# Fitting a helical minibinder to a mixed surface

A surface that mixes greasy side chains with hydroxyls, charges and exposed backbone poses a chemical problem. Covering it displaces water, so a binder has to pack against the nonpolar parts while leaving the polar groups something to bond with. The surface here belongs to subunit B of the Na⁺-translocating NADH-quinone reductase from Enterovibrio, possibly just one domain of it.

Target sequence: MQAHSSSQTAIIVSCGDSGKYLTAVDIGNGIKTYDRDKVGELIYFECLQRAKSHLAEKGFQEAELQIDSVYDEMIGEAACDSSSYTIPIP

Starting minibinder, 75 residues: PSRMELIREMLIMMKYVINMIKKKGFSKKKKKKLKKILFTMKIILELFLNDDISEEEFLKSMKRVRRKIERVLNN

In silico complex, binder last:
């Protein structure tokens, strides 16, 4: 049983051209709340393992990795193809 | 196919895409699409090497990537 009444989904977003990653949490409302530093700026992780470590510190045991694919969005037909993966944390 | 054969197949596909990006005759838009696909391939391979995804999921992902490459090259 989950610890909260609402499900929380940990999300890692790959940033295509930069090769960096963002982390976020969706509390079940479909809105991603991205992790920010003390001054309110987005936290960019240099690699997947660092993003995983951040989420592990928050107590997550899995996350949805979303690979940003402009090609799939542009053609529309690939919308049914998954560009996300459920991966273990750490 | 064995785990090593699957990894080799992905590396061969990645090398093919790299060669297509370097060759003349493709538009900047097409090369940009190929670079995005290559980035996706690198992530999928990393997931497989880390055992974050199963062999079945890796095979499915390779098929999807192959179709994306084919569509870019045929348009």
């Amino acid at each position: 049983m989950q610890a909260h009444s609402s499900s929380q989904t940990a999300i890692i977003v790959s940033c295509g051209d930069s090769g960096k990653y963002l982390t976020a949490v969706d509390i079940g409302n479909g809105i991603k709340t991205y992790d920010r530093d003390k001054v309110g700026e987005l936290i960019y992780f240099e690699c997947l393992q660092r993003a995983k470590s951040h989420l592990a510190e928050k107590g997550f045991q899995e996350a949805e990795l979303q690979i940003d694919s402009v090609y799939d969005e542009m053609i529309g037909e690939a919308a049914c193809d998954s560009s996300s993966y459920t991966i273990p944390i750490p | 196919p064995s785990r090593m054969e699957l990894i080799r197949e992905m590396l061969i596909m990645m090398k093919y895409v790299i060669n297509m990006i370097k060759k003349k005759g493709f538009s900047k838009k097409k090369k940009k699409k190929l670079k995005k696909i290559l980035f996706t391939m690198k992530i999928i391979l990393e997931l497989f090497l880390n055992d974050d995804i199963s062999e079945e999921e890796f095979l499915k992902s390779m098929k999807r990537v192959r179709r994306k490459i084919e569509r870019v090259l045929n348009n």

Nothing here is measured: the complexes are predicted, and their effects on binding are judged by computation. The binder meets the target with helix 2, helix 3 and the loop between them. Each trial alters the incumbent, the best design so far. Substitutions are always in the binder, and those made together share one outcome.

## Trial 1: K36→Q, I43→L, L47→F

Do K36→Q, I43→L and L47→F hurt binding?

Prediction: Yes, it suffers badly.

In the starting design, K36 forms a salt bridge with target D17, I43 packs against target I67, and L47 lies against target L65, Y85 and I87. The variant has no reliable docked structure. Lost charge or crowded packing could be responsible. The starting design stays.

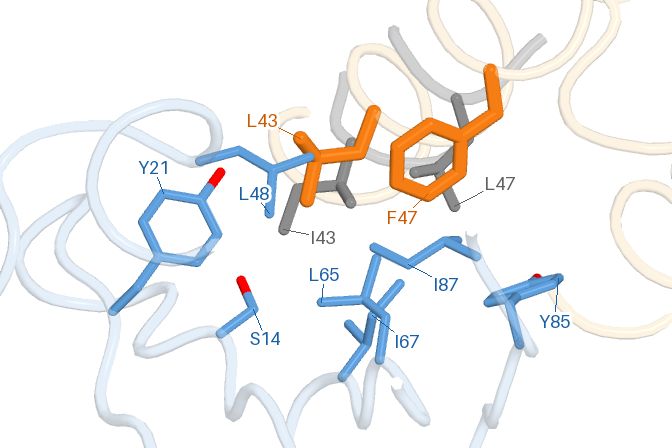
L47→F and I43→L near target L65, I67, Y85 and I87, with old side chains gray, new ones orange and target residues blue. Each close-up shows one of several predicted models, with close polar atoms joined by dashes; the description keeps to bonds found in a majority of the models.

## Trial 2: I43→E, D52→L, R64→I

Are I43→E, D52→L and R64→I favorable for binding?

Prediction: No, strongly unfavorable.

The substitutions put a carboxylate beside nonpolar target I67, remove the acid that pairs with target K52, and take away the arginine that hydrogen-bonds to target S82 and Y85. Any could be costly, and the complex is too uncertain to tell them apart. None is kept.

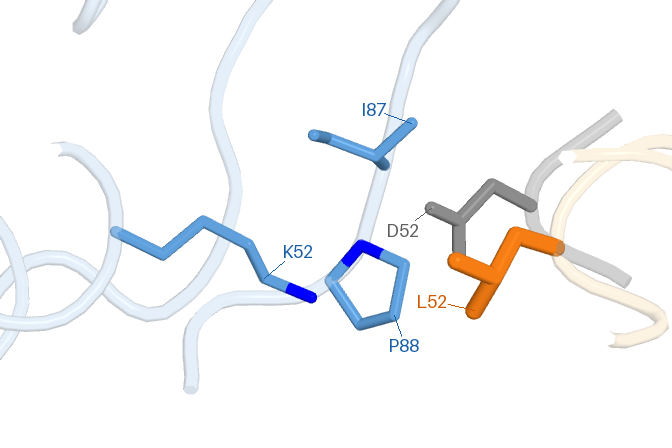
D52→L near target K52, I87 and P88.

## Trial 3: K32→R, I37→L, D52→E

Do K32→R, I37→L and D52→E make a weaker or stronger partner?

Prediction: Stronger, it appears.

Binder positions 32 and 37 previously make no steady contact. Now R32 forms a salt bridge with target D17, and L37 grazes target Y71. The longer E52 keeps the bridge to target K52 and the contact with P88, though not I87. The extra ion pair may explain the gain. All three carry forward.

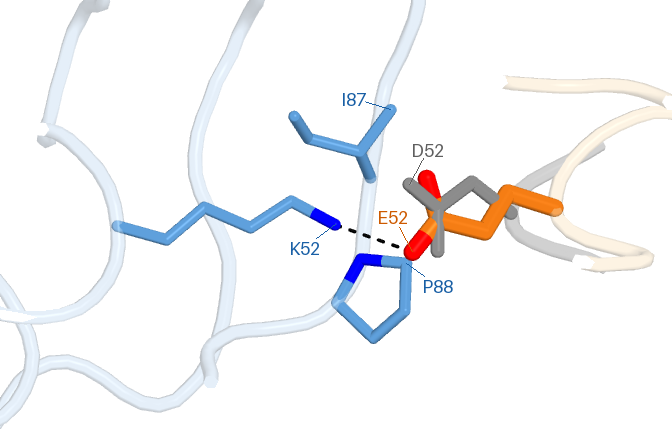
D52→E near target K52, I87 and P88.

## Trial 4: K36→V, I53→M

Does binding suffer with K36→V and I53→M?

Prediction: Yes, it does.

V36 still touches target G16 and adds Y71, but cannot form lysine's salt bridge with target D17. M53 rests against target Y85, which isoleucine only brushes. The added packing seems not to repay the lost charge, and the incumbent stays.

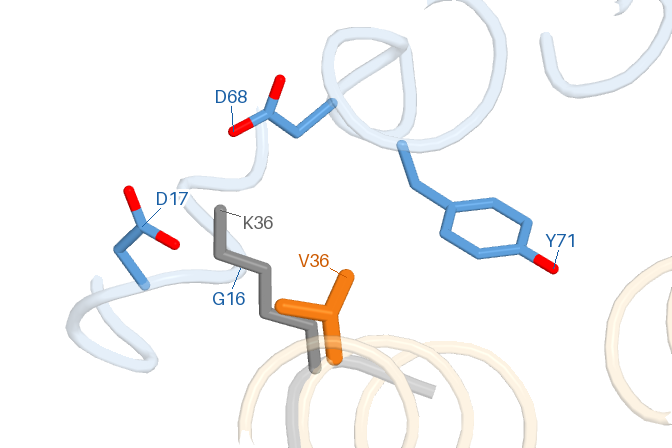
K36→V near target G16, D17 and Y71.

## Trial 5: E57→R, K68→M

Is the pair E57→R and K68→M a favorable change?

Prediction: Yes, favorable.

R57 keeps glutamate's packing on target Y85 and adds a hydrogen bond to the target S84 backbone. Arginine can donate to a backbone carbonyl, which glutamate cannot. M68 trades a salt bridge with target D72 for packing against target Y71, perhaps worthwhile because exposed ion pairs often contribute little. Both join the incumbent.

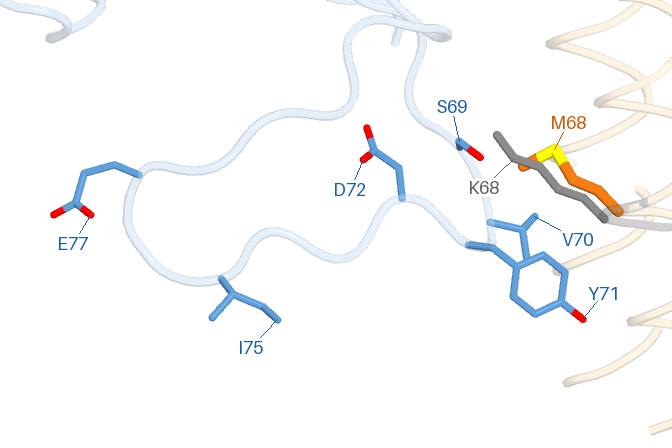
K68→M near target Y71 and D72.

## Trial 6: E52→R, I53→F, M68→L, R71→Y

Is the E52→R, I53→F, M68→L and R71→Y variant weaker or stronger?

Prediction: Much weaker, it appears.

No convincing complex emerges. Arginine at binder position 52 would face target K52 with a like charge, making it a plausible culprit. But the other substitutions also reshape side chains lying against target Y85 and Y71. All four are dropped.

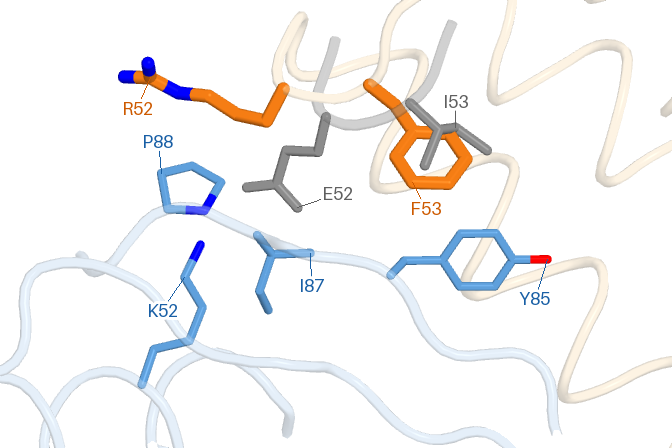
E52→R and I53→F near target K52, Y85, I87 and P88.

## Trial 7: L37→F, I44→S, R57→K, R64→Q

Do L37→F, I44→S, R57→K and R64→Q hurt binding?

Prediction: Yes, severely.

F37 gains packing on target V70 and E73, while S44 loses isoleucine's light touch on target I67. K57 no longer bonds to the target S84 backbone, and Q64 keeps a hydrogen bond to target S82 but stops packing there. Binder M68 also leaves target Y71. These losses may outweigh the new contacts, and the incumbent stands.

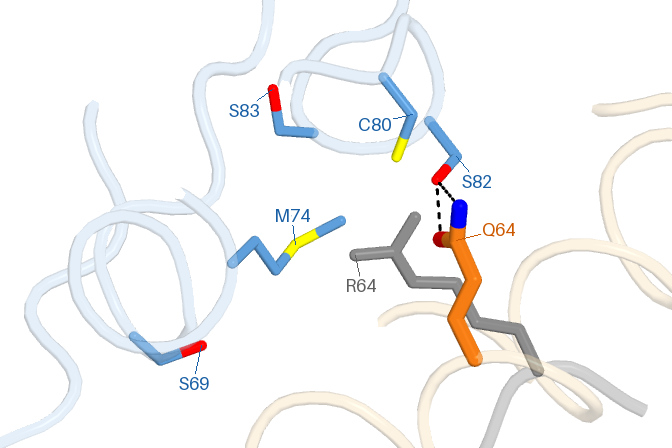
R64→Q near target S69, M74 and S82.

## Trial 8: R32→K, R57→W

Would R32→K and R57→W favor binding?

Prediction: No, they are very unfavorable.

The binder cannot be placed with confidence. R32 only skims target D17 in the incumbent, and lysine preserves its charge. Suspicion therefore falls on W57, whose rigid rings may be unable to copy arginine's bond to the target S84 backbone. Neither is retained.

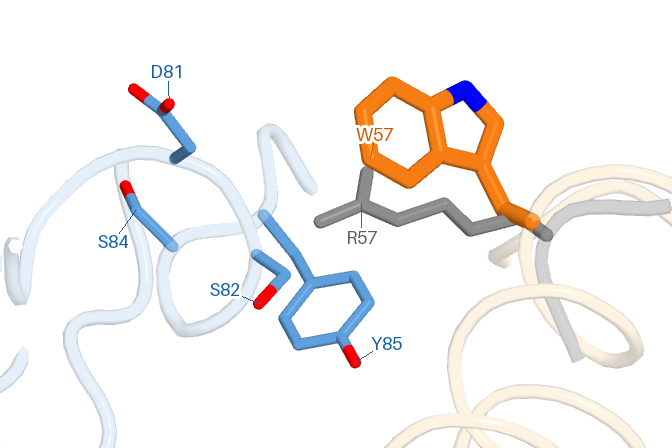
R57→W near target D81, S82, S84 and Y85.

## Trial 9: F39→Q, I43→V

Do F39→Q and I43→V weaken or strengthen the partnership?

Prediction: Apparently neither.

F39 spreads across target S14, C15, G16, G19 and Y21, whereas Q39 reaches only the glycines. The shorter V43 keeps target I67 but loses Y21. The contacts don't explain why so much packing can go at so little cost. The incumbent is unchanged.

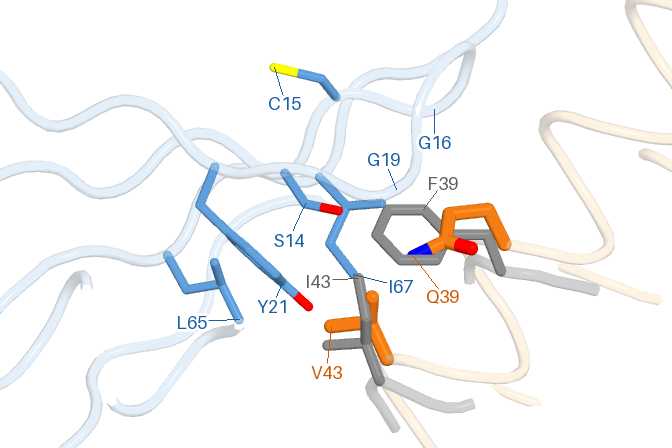
F39→Q and I43→V near target S14, G16, G19, Y21 and I67.

## Trial 10: F39→L, R64→Y

Is binding harmed by F39→L and R64→Y?

Prediction: Yes, it suffers.

Of phenylalanine's partners, L39 retains only target G16. Y64 still packs on target S82, but its hydrogen bond goes to target S69 instead. Either change could matter, though trial 9 cautions against blaming lost packing at position 39 alone. Both are discarded.

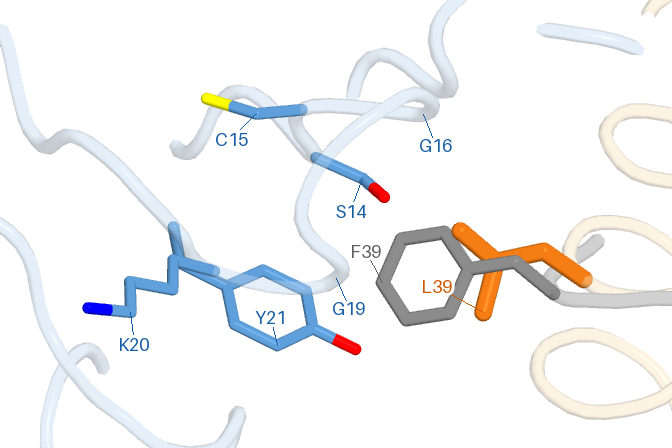
F39→L near target S14, G16, G19 and Y21.

## Trial 11: K29→R, T40→A, I43→T, S61→D

Are K29→R, T40→A, I43→T and S61→D favorable together?

Prediction: Yes, favorable.

T43 hydrogen-bonds to target S14 and Y21 while packing against L65 and I67. Threonine is branched like isoleucine, but its hydroxyl can answer the polar side of this patch. D61 keeps serine's hydrogen bond to target Y85 and adds packing. The smaller A40 loosens its contact with target I67, and position 29 still has no steady partner. T43 offers the clearest rationale, but is not tested alone. All four carry forward.

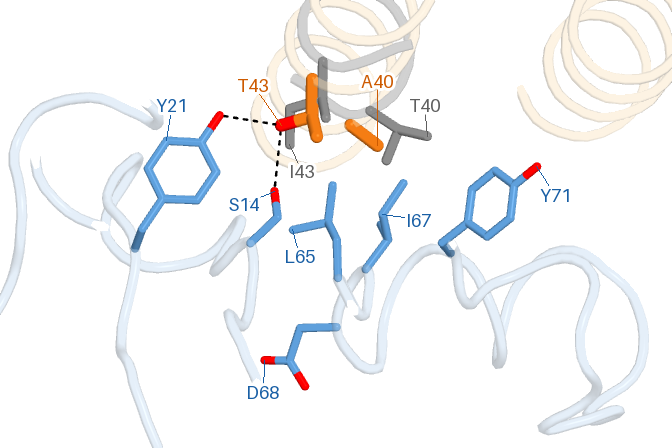
I43→T and T40→A near target S14, Y21, L65 and I67.

## Trial 12: F39→R, I44→W

Is the F39→R and I44→W variant a weaker or stronger partner?

Prediction: Far weaker, it appears.

F39 lies over the target strands around G16 and G19, and I44 sits against target I67. Both replacements are larger, and arginine brings a charge that is costly to bury. Crowding is plausible, but there is no trustworthy complex to inspect. The incumbent remains.

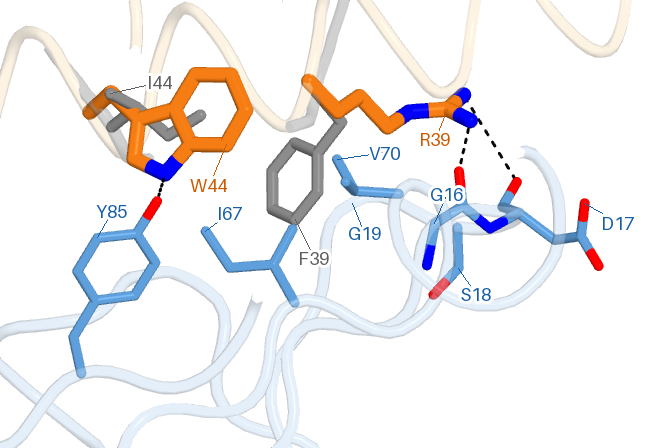
F39→R and I44→W near target G16, G19, I67 and Y85.

## Trial 13: F39→L, L47→I, R71→N

Do F39→L, L47→I and R71→N cost any binding?

Prediction: Yes, binding declines.

L39 covers only target G16 and G19, and nearby binder T43 loses its packing on target S14 and L65. I47 keeps leucine's partners, target L65 and Y85, while binder position 71 has no steady contact either way. The disturbance around T43 may contribute. Nothing is kept.

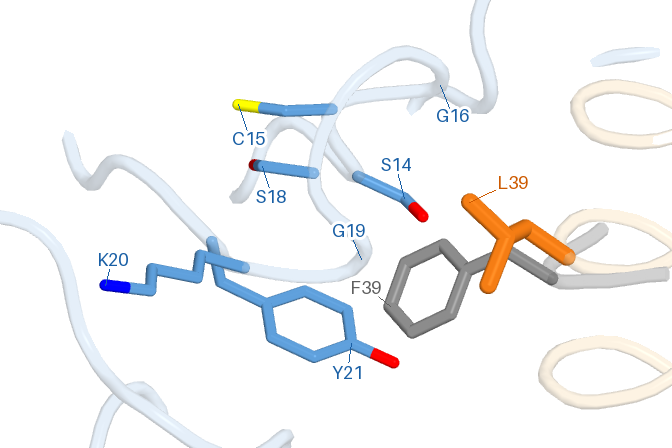
F39→L near target S14, G16, G19 and Y21.

## Trial 14: F39→Y, E46→R, R57→H

Is combining F39→Y, E46→R and R57→H favorable?

Prediction: No, highly unfavorable.

The variant finds no dependable binding arrangement. Tyrosine adds a hydroxyl to a closely packed ring, and R46 reverses a charge beside target L48. Histidine is probably too short to replace R57, which by now bonds to the backbone of target D81, S82 and S84. The incumbent stays.

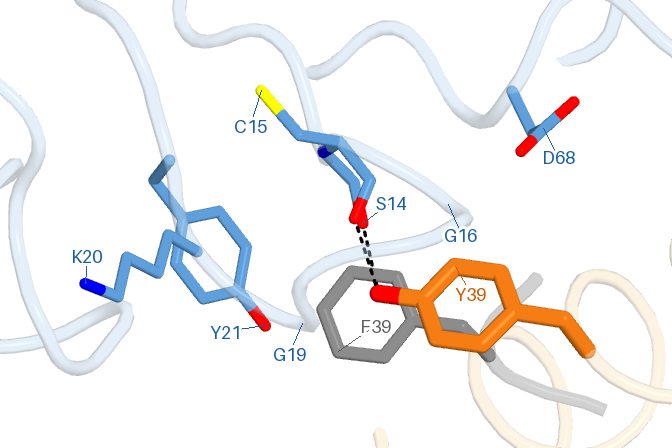
F39→Y near target S14, G16, G19 and Y21.

## Trial 15: A40→E, R64→L

Do A40→E and R64→L give weaker or stronger binding?

Prediction: Weaker, it appears.

E40 gains hydrogen bonds to target S69 and the V70 backbone. L64, however, gives up arginine's bonds to target S82 and its packing on target Y71. Binder T43 also loses packing on target S14 and L65. The new bonds seem insufficient compensation, and neither substitution is adopted.

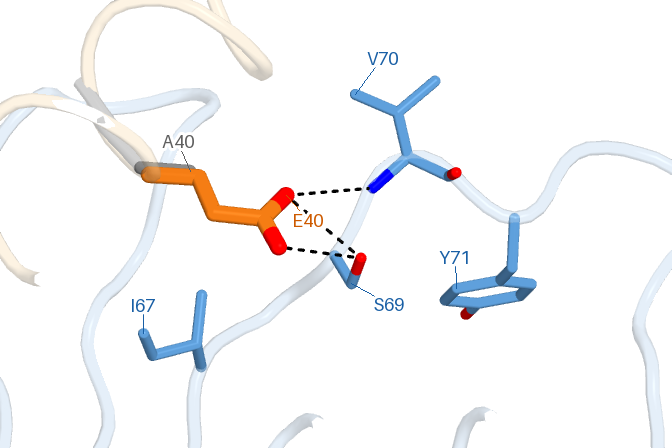
A40→E near target I67, S69, V70 and Y71.

## Trial 16: K33→L, D51→N

Do K33→L and D51→N hurt binding?

Prediction: No, they are essentially neutral.

Neither original residue has a steady partner in the incumbent. L33 now packs against target V70 and E73, while N51 stays unengaged. Binder R32 and K36 gain salt bridges to target E73, but these peripheral contacts may be too exposed to matter. The incumbent is retained.

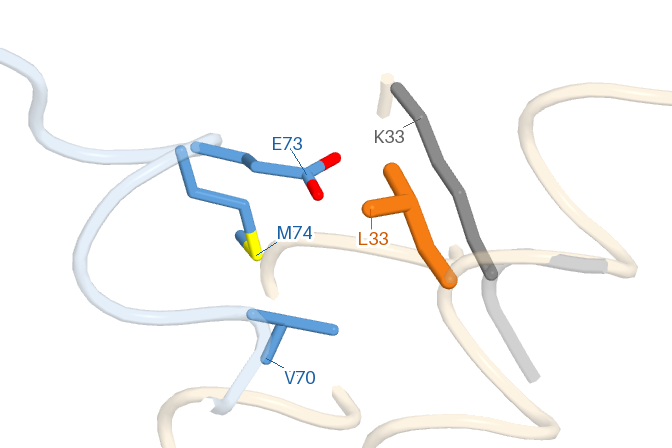
K33→L near target V70, E73 and M74.

## Trial 17: F39→W, M68→Q

Are F39→W and M68→Q favorable changes?

Prediction: No, strongly unfavorable.

W39 keeps much of phenylalanine's footprint and hydrogen-bonds to target S14, but binder T43 loses its bond to target Y21 and its packing on S14. Q68 keeps target Y71 and loses M74. The larger ring may displace its neighbor, while glutamine may suit a nonpolar spot poorly. Both are dropped.

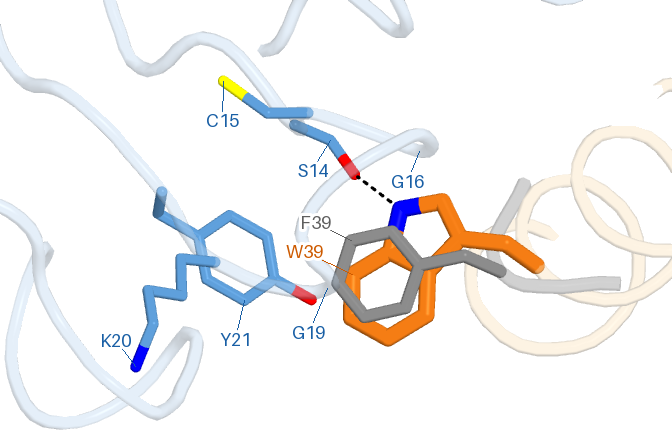
F39→W near target S14, G16, G19 and Y21.

## What the target wants

The best design comes from trial 11 and includes the substitutions from trials 3 and 5. It is predicted to bind far better than the start, with a confidently modelled interface.

Final sequence: PSRMELIREMLIMMKYVINMIKKKGFSKRKKRKLKKLLFAMKTILELFLNDEISEERFLKDMKRVRRMIERVLNN

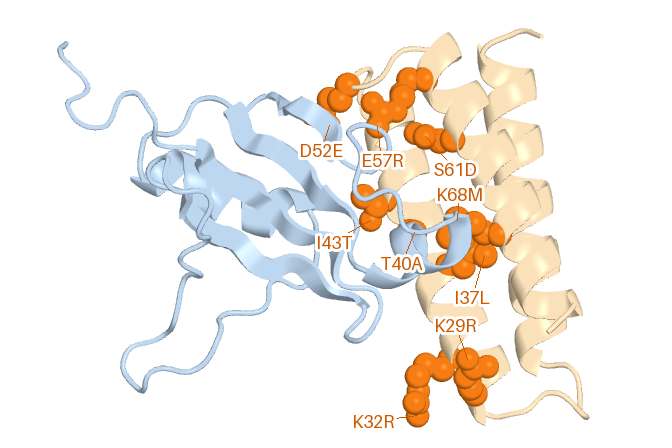
The final complex, with the target pale blue, the binder pale orange and side chains that differ from the start as orange spheres.

On binder helix 2, the predictions favor lysine at 36 to pair with target D17, and threonine at 43 to bond with target S14 and Y21 while packing on L65 and I67. Phenylalanine at 39 covers the target surface around G16 and G19, although a variant with glutamine there holds level. Aliphatic I44 and L47 cover target I67, L65 and Y85, and E46 rests on target L48.

In the binder's loop, they favor an acid at 52 opposite target K52, with I53 against target Y85. On helix 3, they favor arginines at 57 and 64 to bond with the target stretch from D81 to S84, a hydrogen-bonding aspartate at 61 for target Y85, and methionine at 68 against target Y71 and M74.

The predictions argue against larger residues at binder position 39, removing the charges at 36 or 52, and replacing either of those arginines. Each warning comes from combined substitutions, so it remains an inference. Extra contacts alone are no guarantee of better predicted binding, especially when established hydrogen bonds or salt bridges are lost along the way.